Scientist: The target is a Rieske (2Fe-2S) protein from Sphingomonadaceae.

Target sequence: MAFTPVTPSDVAPGTTRFAQHEGAAFLIARDGDGSLHAMDGLCSHAMLPLEGARLRRGHVICPHHGARFDITNGAAKGPPAHCGIRTWPVREKNGMIELDMGT

Starting nanobody, numbered sequentially along the chain: QVQLVESGGGLVQAGGSLRLSCAASGSIYPMDKMGWYRQAPGKQRDFLAVITSSGITDYADSVKGRFTISRDNAKNTAYLQMNSLKVEDTAVYYCAATLYLPGVHLYWGQGTQVTVSS

Backbone model:
């Protein structure tokens, strides 16, 4: 249990934030209700950054080929993605979004 | 520090073949996925092919049947066999690879030029 600050907490409801921390890529999604979700920041289909992913109906949508991933568990919702992406425990503290990367 | 080094690019006549190599070094972990991409002048970087550590492959429609990705896990190296090359295949070709650690890490090579002349 080792939460690490990765990006400022100014992620608006209904949006995503692409963040890099020590060479790792993450995607932060804040749902319309303000809840935070964090996941690996690469699409499992083409290994492309999820920067600019839209958040719709509890899923992030990869801007490259439209792959969709559930924000709560990372599960892929149909093609083109064949597998999901990992999710990470997330919290807000001291103006920062922090992730537990299980080190 | 992980480094990816592409080789095998160059000048080739249309209809010809080239084989690109991408050697990954500087990691105590084997790469998870390895992939090939290209960027032509004035265009965005395009996905071409990806291969998993278990050998499962996927391709962009534009290169299916002409390009084949493979890898040698013992050498931490990926290959792209390019057949039936067209002038439209002229681009800088980039290798990419991922490590699945705490977080996912993506690494890029510096690119190798492929020029197809008519």

Colleague: The structures are computed rather than measured, so every effect on binding is a prediction.

Scientist: The first round is I56R, in the binder's CDR2, where Ile56 has no steady contact with the target. What happens?

Colleague: It comes out far behind the starting design in the prediction, with no reliable binding pose. The contacts don't explain why. The starting design remains the template, our best so far.

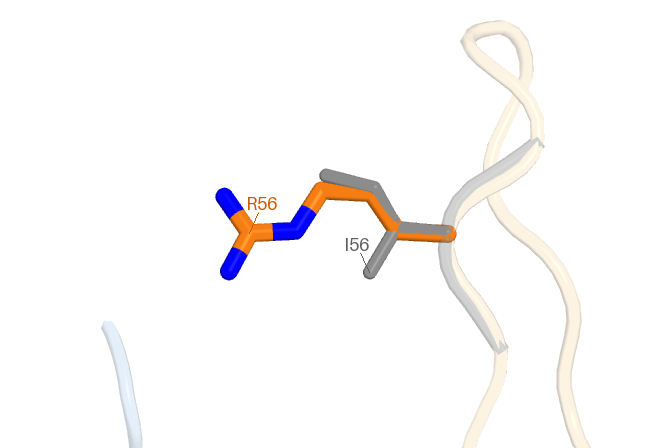
I56R overlaid on the earlier pose, with the old side chain gray and the new one orange; target residues, blue in close-ups, are too distant to appear. Dashes in these pictures mark polar contacts in a single prediction; the description keeps to bonds found in a majority of the models.

Scientist: What about G103F? In CDR3, the backbone of Gly103 hydrogen-bonds to the target's Arg86.

Colleague: That substitution is predicted to be severely damaging. No convincing complex forms, perhaps because a ring cannot fit where the backbone approaches the target so closely.

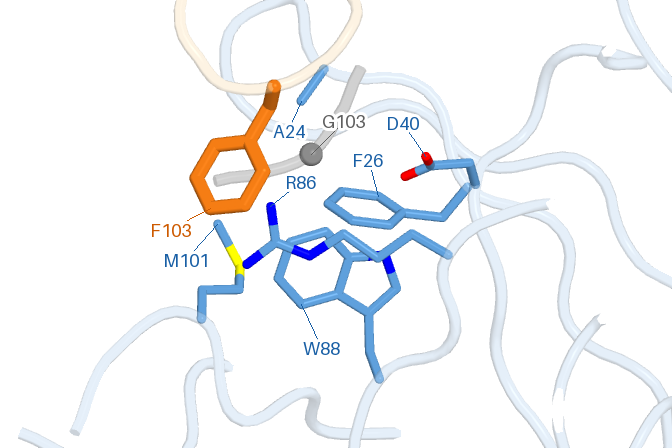
G103F with target residues including Phe26, Arg86 and Trp88.

Scientist: Next is G35F+T98Q. The binder's Gly35 grazes the target's Met47, and Thr98 rests against it.

Colleague: The pair falls far behind in the prediction and lacks a dependable pose. Either larger side chain could crowd that methionine.

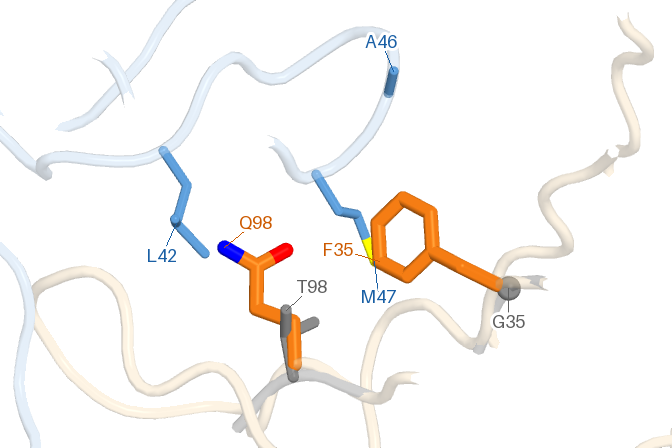
G35F+T98Q overlaid on the earlier pose, beside target Leu42, Ala46 and Met47.

Scientist: And K33Y+H105Q? Lys33 hydrogen-bonds to the backbone of target Ser44 and touches Met47. His105 bonds to the backbone of target Gly23 and lies against Gly23 and Ala24.

Colleague: Together they are predicted to be very damaging, leaving the binder's placement uncertain. Two hydrogen bonds are at risk, but neither substitution can be blamed individually.

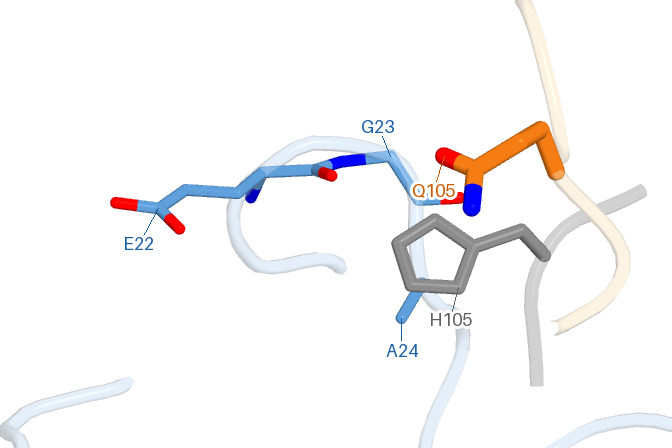
H105Q near target Glu22, Gly23 and Ala24.

Scientist: How does D58E+L101I fare? Asp58 brushes the target's His45 and His82, while the backbone of Leu101 bonds to target Arg86.

Colleague: It comes out far behind in the prediction, without a credible pose. Isoleucine branches close to the backbone and might distort the loop, though the longer glutamate could also be responsible.

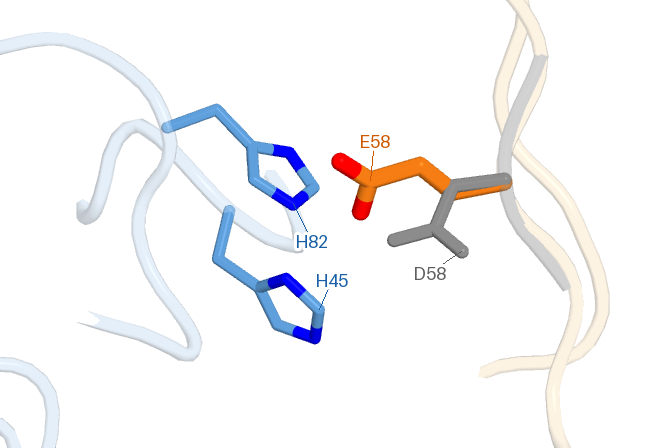
D58E overlaid on the earlier pose, with target His45 and His82.

Scientist: Now G35W alone, at the glycine that lightly touches target Met47.

Colleague: Heavy damage is predicted, and the binder finds no clear placement. Both aromatic residues tried here accompany a large loss, suggesting that glycine leaves room the methionine needs.

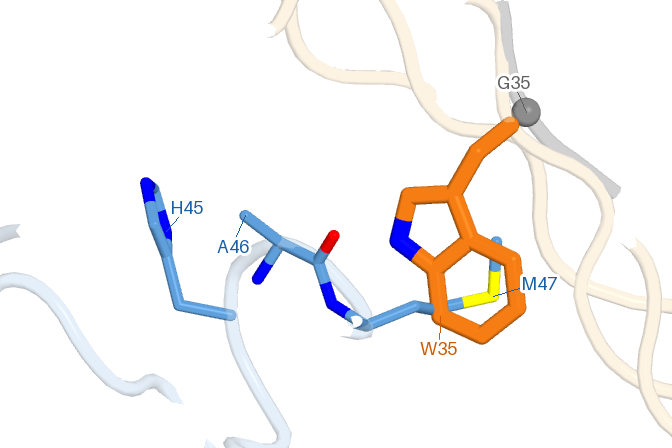
G35W overlaid on the earlier pose, near target His45, Ala46 and Met47.

Scientist: What does T98I do? Thr98 sits against the same target methionine.

Colleague: It is predicted to be tolerated, about level with the template, which stays. Ile98 keeps the contact with target Met47 and adds Leu42. The hydroxyl therefore seems dispensable, while the extra hydrophobic contact brings no evident gain.

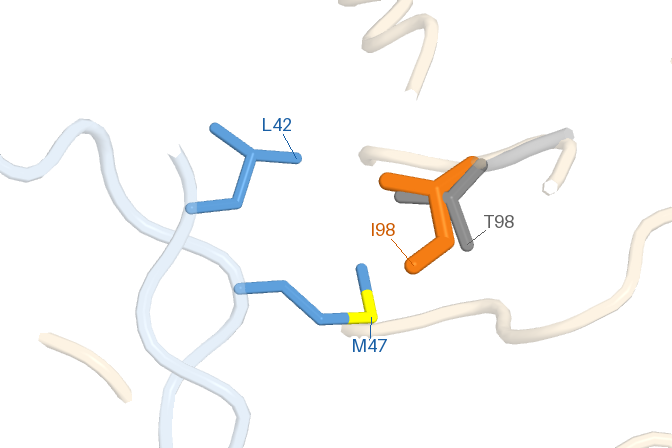
T98I with target Leu42 and Met47.

Scientist: And A96V? The binder's Ala96 makes only glancing contact with target Met47.

Colleague: The prediction puts it far behind, with no trustworthy pose. Valine adds just two carbons, so space here is probably very tight.

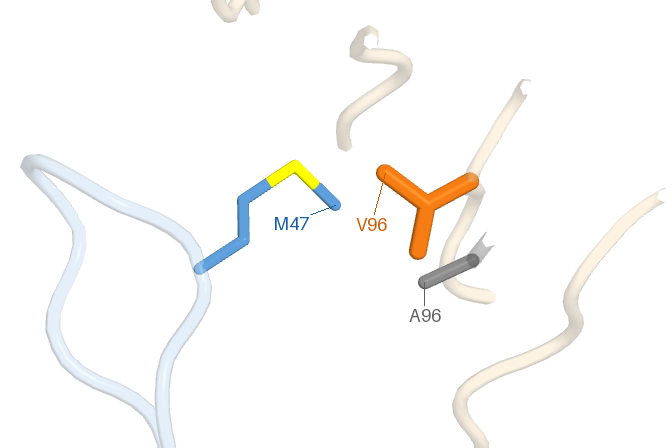
A96V beside target Met47.

Scientist: This round is P30I+P102R. Pro30, in CDR1, has no lasting target contact. Pro102, in CDR3, leans on the target's Met101 and Thr103.

Colleague: The pair comes out ahead in the prediction and becomes the template. Arg102 still touches target Met101 and now hydrogen-bonds to the backbone of target Gly102 and Thr103, while Ile30 makes no steady contact. A long, positive hydrogen-bond donor plausibly suits the target's C-terminal end, although removing either proline could also help its loop.

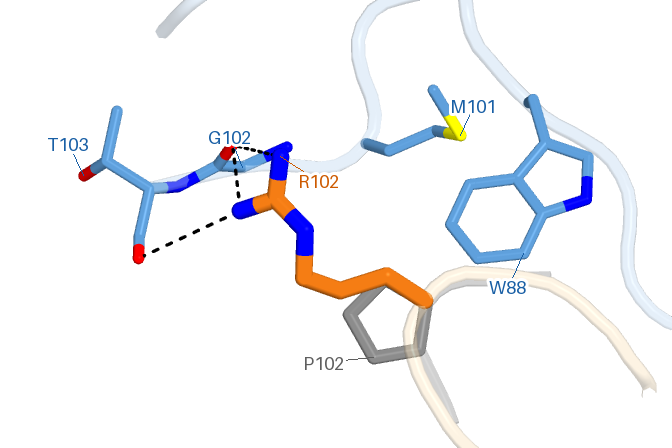
P102R with target Trp88, Met101, Gly102 and Thr103.

Scientist: From that template, V50F+R102Y. Val50 touches target Met47, and Arg102 has those bonds to the target's tail.

Colleague: This is predicted to be damaging. Phe50 contacts target His45 instead of Met47, and Tyr102 lies against target Met101 and Thr103 without the hydrogen bonds. Either loss could account for it.

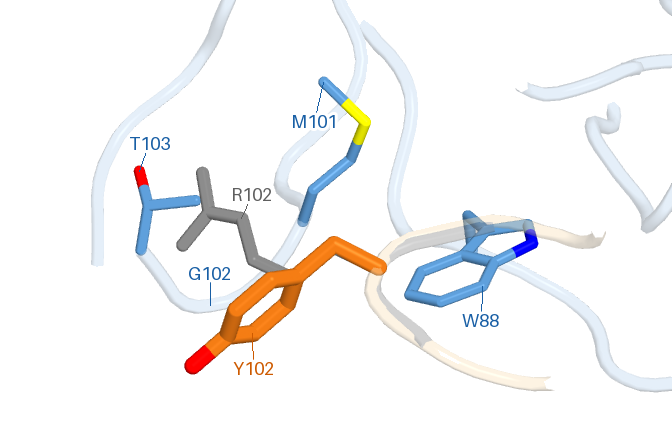
R102Y with target Trp88, Met101, Gly102 and Thr103.

Scientist: What about G103A, at the binder glycine whose backbone bonds to target Arg86?

Colleague: It lands far behind in the prediction, and no reliable complex emerges. Even a methyl group is too much. As with phenylalanine, space may be lacking, or the loop may need a backbone shape that only glycine adopts easily.

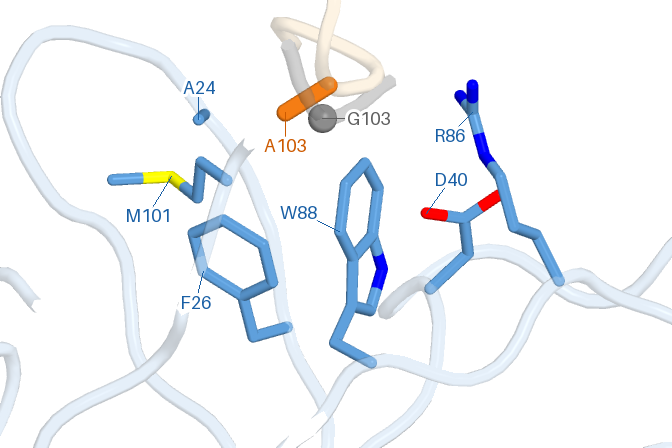
G103A with target residues including Asp40, Arg86 and Trp88.

Scientist: Then G103S+V104S. Next to that glycine and its Arg86 bond, Val104 pairs backbone to backbone with target Ala25 and touches Asp40 and Leu42.

Colleague: The combination is predicted to be highly damaging, with no settled pose. Replacing the glycine could be enough, so this says little about serine at 104.

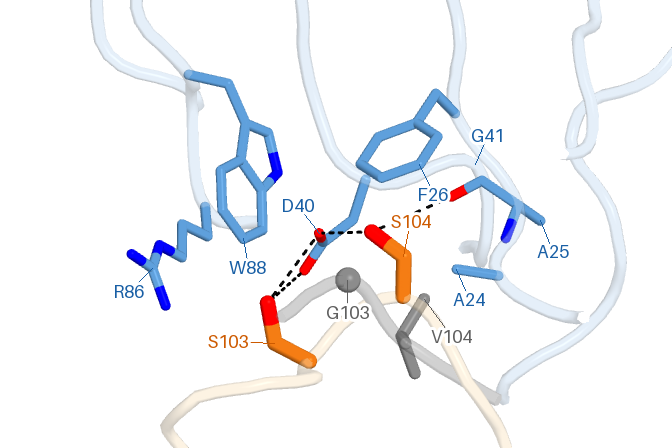
G103S+V104S with target residues including Ala25, Asp40 and Arg86.

Scientist: And L101D+V104H? Leu101 has its backbone bond to target Arg86, and Val104 meets target Ala25, Asp40 and Leu42.

Colleague: It trails the template badly in the prediction, and its placement is unresolved. Aspartate might unsettle the loop, or histidine might fit poorly in the valine's space. Their effects can't be separated.

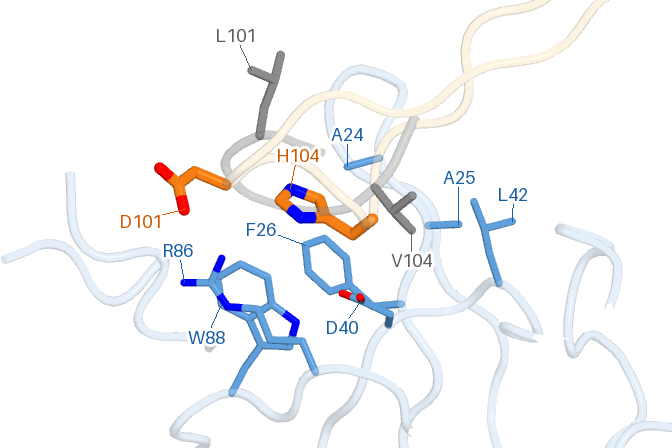
L101D+V104H with target residues including Ala25, Asp40, Leu42 and Arg86.

Scientist: Next, R102Q+L106R. Arg102 touches target Met101 and bonds to the tail's backbone, while Leu106 rests on target Leu42.

Colleague: That comes out behind in the prediction. Arg106 reaches the target's Leu42, Met47 and Pro49 and bonds to the Met47 backbone, but Gln102 keeps only the Met101 contact. Losing the tail bonds, or putting a charge on a hydrophobic patch, may outweigh the additions.

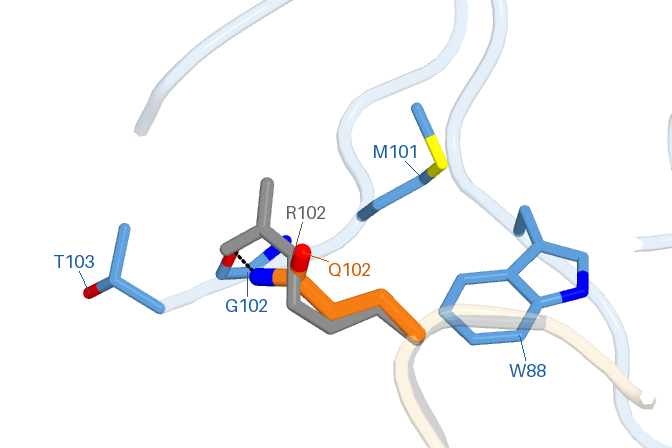
R102Q with target Trp88, Met101, Gly102 and Thr103.

Scientist: How about H105F? His105 lies over target Gly23 and Ala24 and bonds to the Gly23 backbone.

Colleague: It is predicted to be tolerated, with no real change, so the template keeps histidine. Phe105 covers both residues without the hydrogen bond, which suggests that a flat ring is enough here.

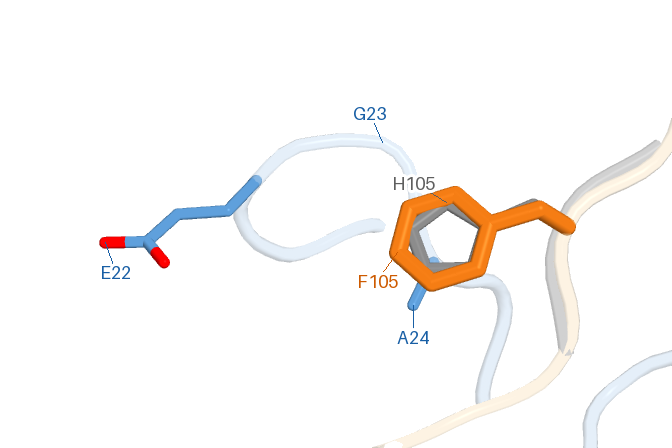
H105F near target Glu22, Gly23 and Ala24.

Scientist: Now R102P+G103A, changing the arginine that bonds to the target's tail and the glycine that bonds to its Arg86.

Colleague: Severe damage is predicted, with no dependable pose. G103A did this alone, and restoring the original proline doesn't rescue it.

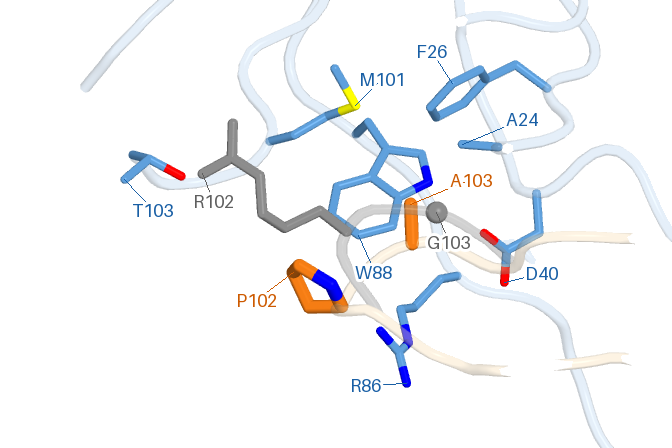
R102P+G103A with target residues including Arg86, Trp88, Met101 and Thr103.

Scientist: What happens with V50L+L106F? Val50 contacts target Met47, and Leu106 contacts target Leu42.

Colleague: The prediction is about even, and the template stays. Leu50 still meets Met47, Phe106 spreads over the target's Phe18, Ala25, Leu42 and Pro49, and binder Thr98 now touches Leu42. These larger hydrophobic residues apparently fit together, but more contact doesn't guarantee better predicted binding.

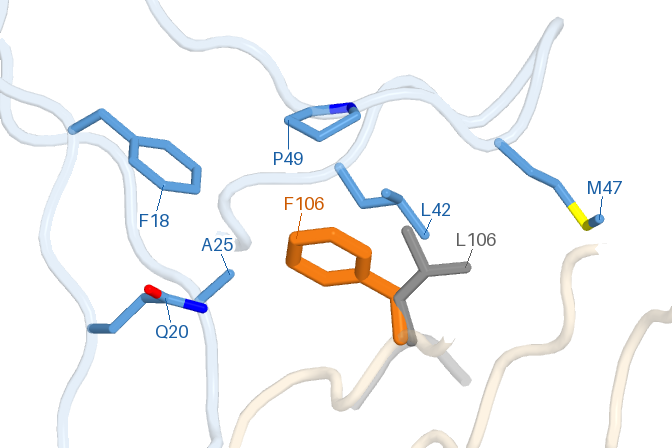
L106F with target residues including Phe18, Ala25, Leu42 and Pro49.

Scientist: And T98A, at the threonine lying against target Met47?

Colleague: It is predicted to be strongly advantageous and becomes the template. Ala98 still touches Met47. Elsewhere in the binder, Tyr37 gains a hydrogen bond to that methionine's backbone, and Leu106 now contacts it too. Threonine and isoleucine, both branched near the backbone, fared alike, so the smaller alanine probably lets Met47 settle further in.

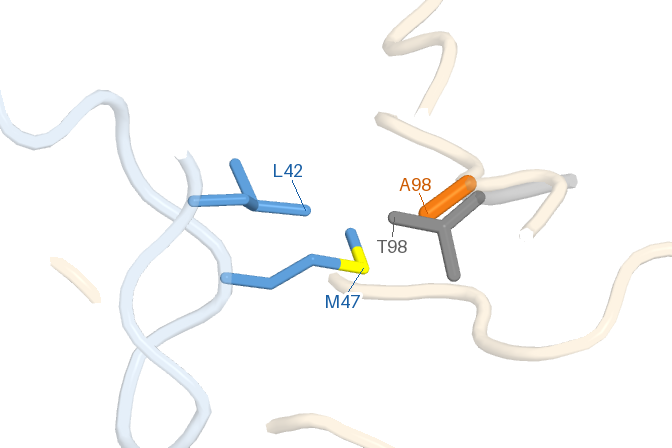
T98A with target Leu42 and Met47.

Scientist: On that template, V104W+L106I. Val104 has its backbone bond to target Ala25 and touches Ala25, Asp40 and Leu42. Leu106 covers target Leu42, Met47 and Pro49.

Colleague: This comes out far behind in the prediction. Trp104 keeps the backbone bond, but Ile106 reaches only Leu42. The binder's Leu101 and Gly103 lose their bonds to target Arg86, and its Tyr100 leaves that arginine to bond with target Asp40. The bulky tryptophan may displace the loop, though the reduced packing at 106 could contribute.

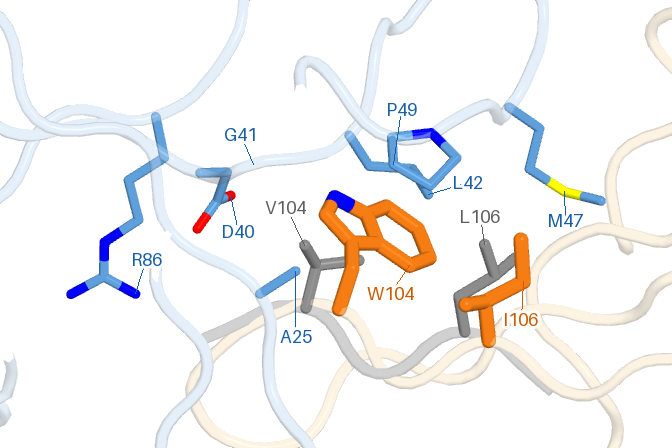
V104W+L106I with target residues including Ala25, Asp40, Leu42, Met47 and Arg86.

Scientist: Which design is best overall?

Colleague: The one carrying P30I+T98A+P102R. It comes out far ahead of the start in the prediction, with a confidently modelled interface.

Final sequence: QVQLVESGGGLVQAGGSLRLSCAASGSIYIMDKMGWYRQAPGKQRDFLAVITSSGITDYADSVKGRFTISRDNAKNTAYLQMNSLKVEDTAVYYCAAALYLRGVHLYWGQGTQVTVSS

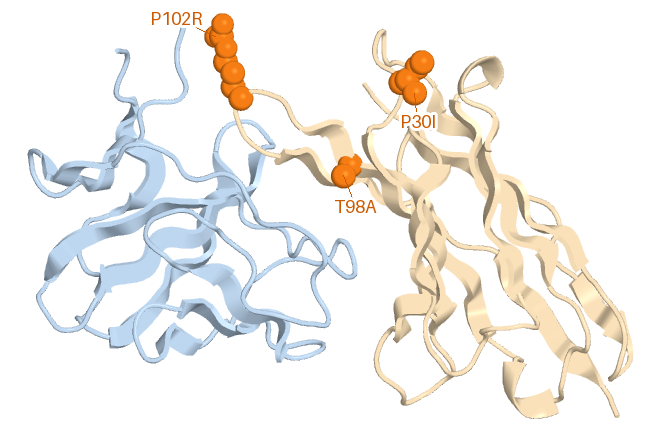
The whole final complex, with the target pale blue, the binder pale orange and the side chains that differ from the start as orange spheres.

Scientist: So what does this target want from a binder?

Colleague: The predictions favor a largely hydrophobic pocket with room for the target's Met47, lined by the binder's Lys33, Tyr37, Val50, Ala98 and Leu106. Tyr37 also bonds to the backbone of target Ala46 and Met47, while binder Phe47 and Trp108 pack alongside. Small residues do best at binder positions 35, 96 and 98: glycine, alanine and alanine respectively.

They also favor a CDR3 that holds target Arg86 through Tyr100 and the backbones of Leu101 and Gly103, with a compact Val104 paired against target Ala25. A ring suits binder position 105, and hydrophobic side chains suit 50 and 106. Arginine at 102 appears useful for bonding to the target's tail, although it was never changed alone.

The clearest things to avoid are replacing binder Gly103 and adding bulk at 35 or 96. Polar or large residues at 104 and a charge at 106 also look unfavorable, but that evidence comes only from paired substitutions.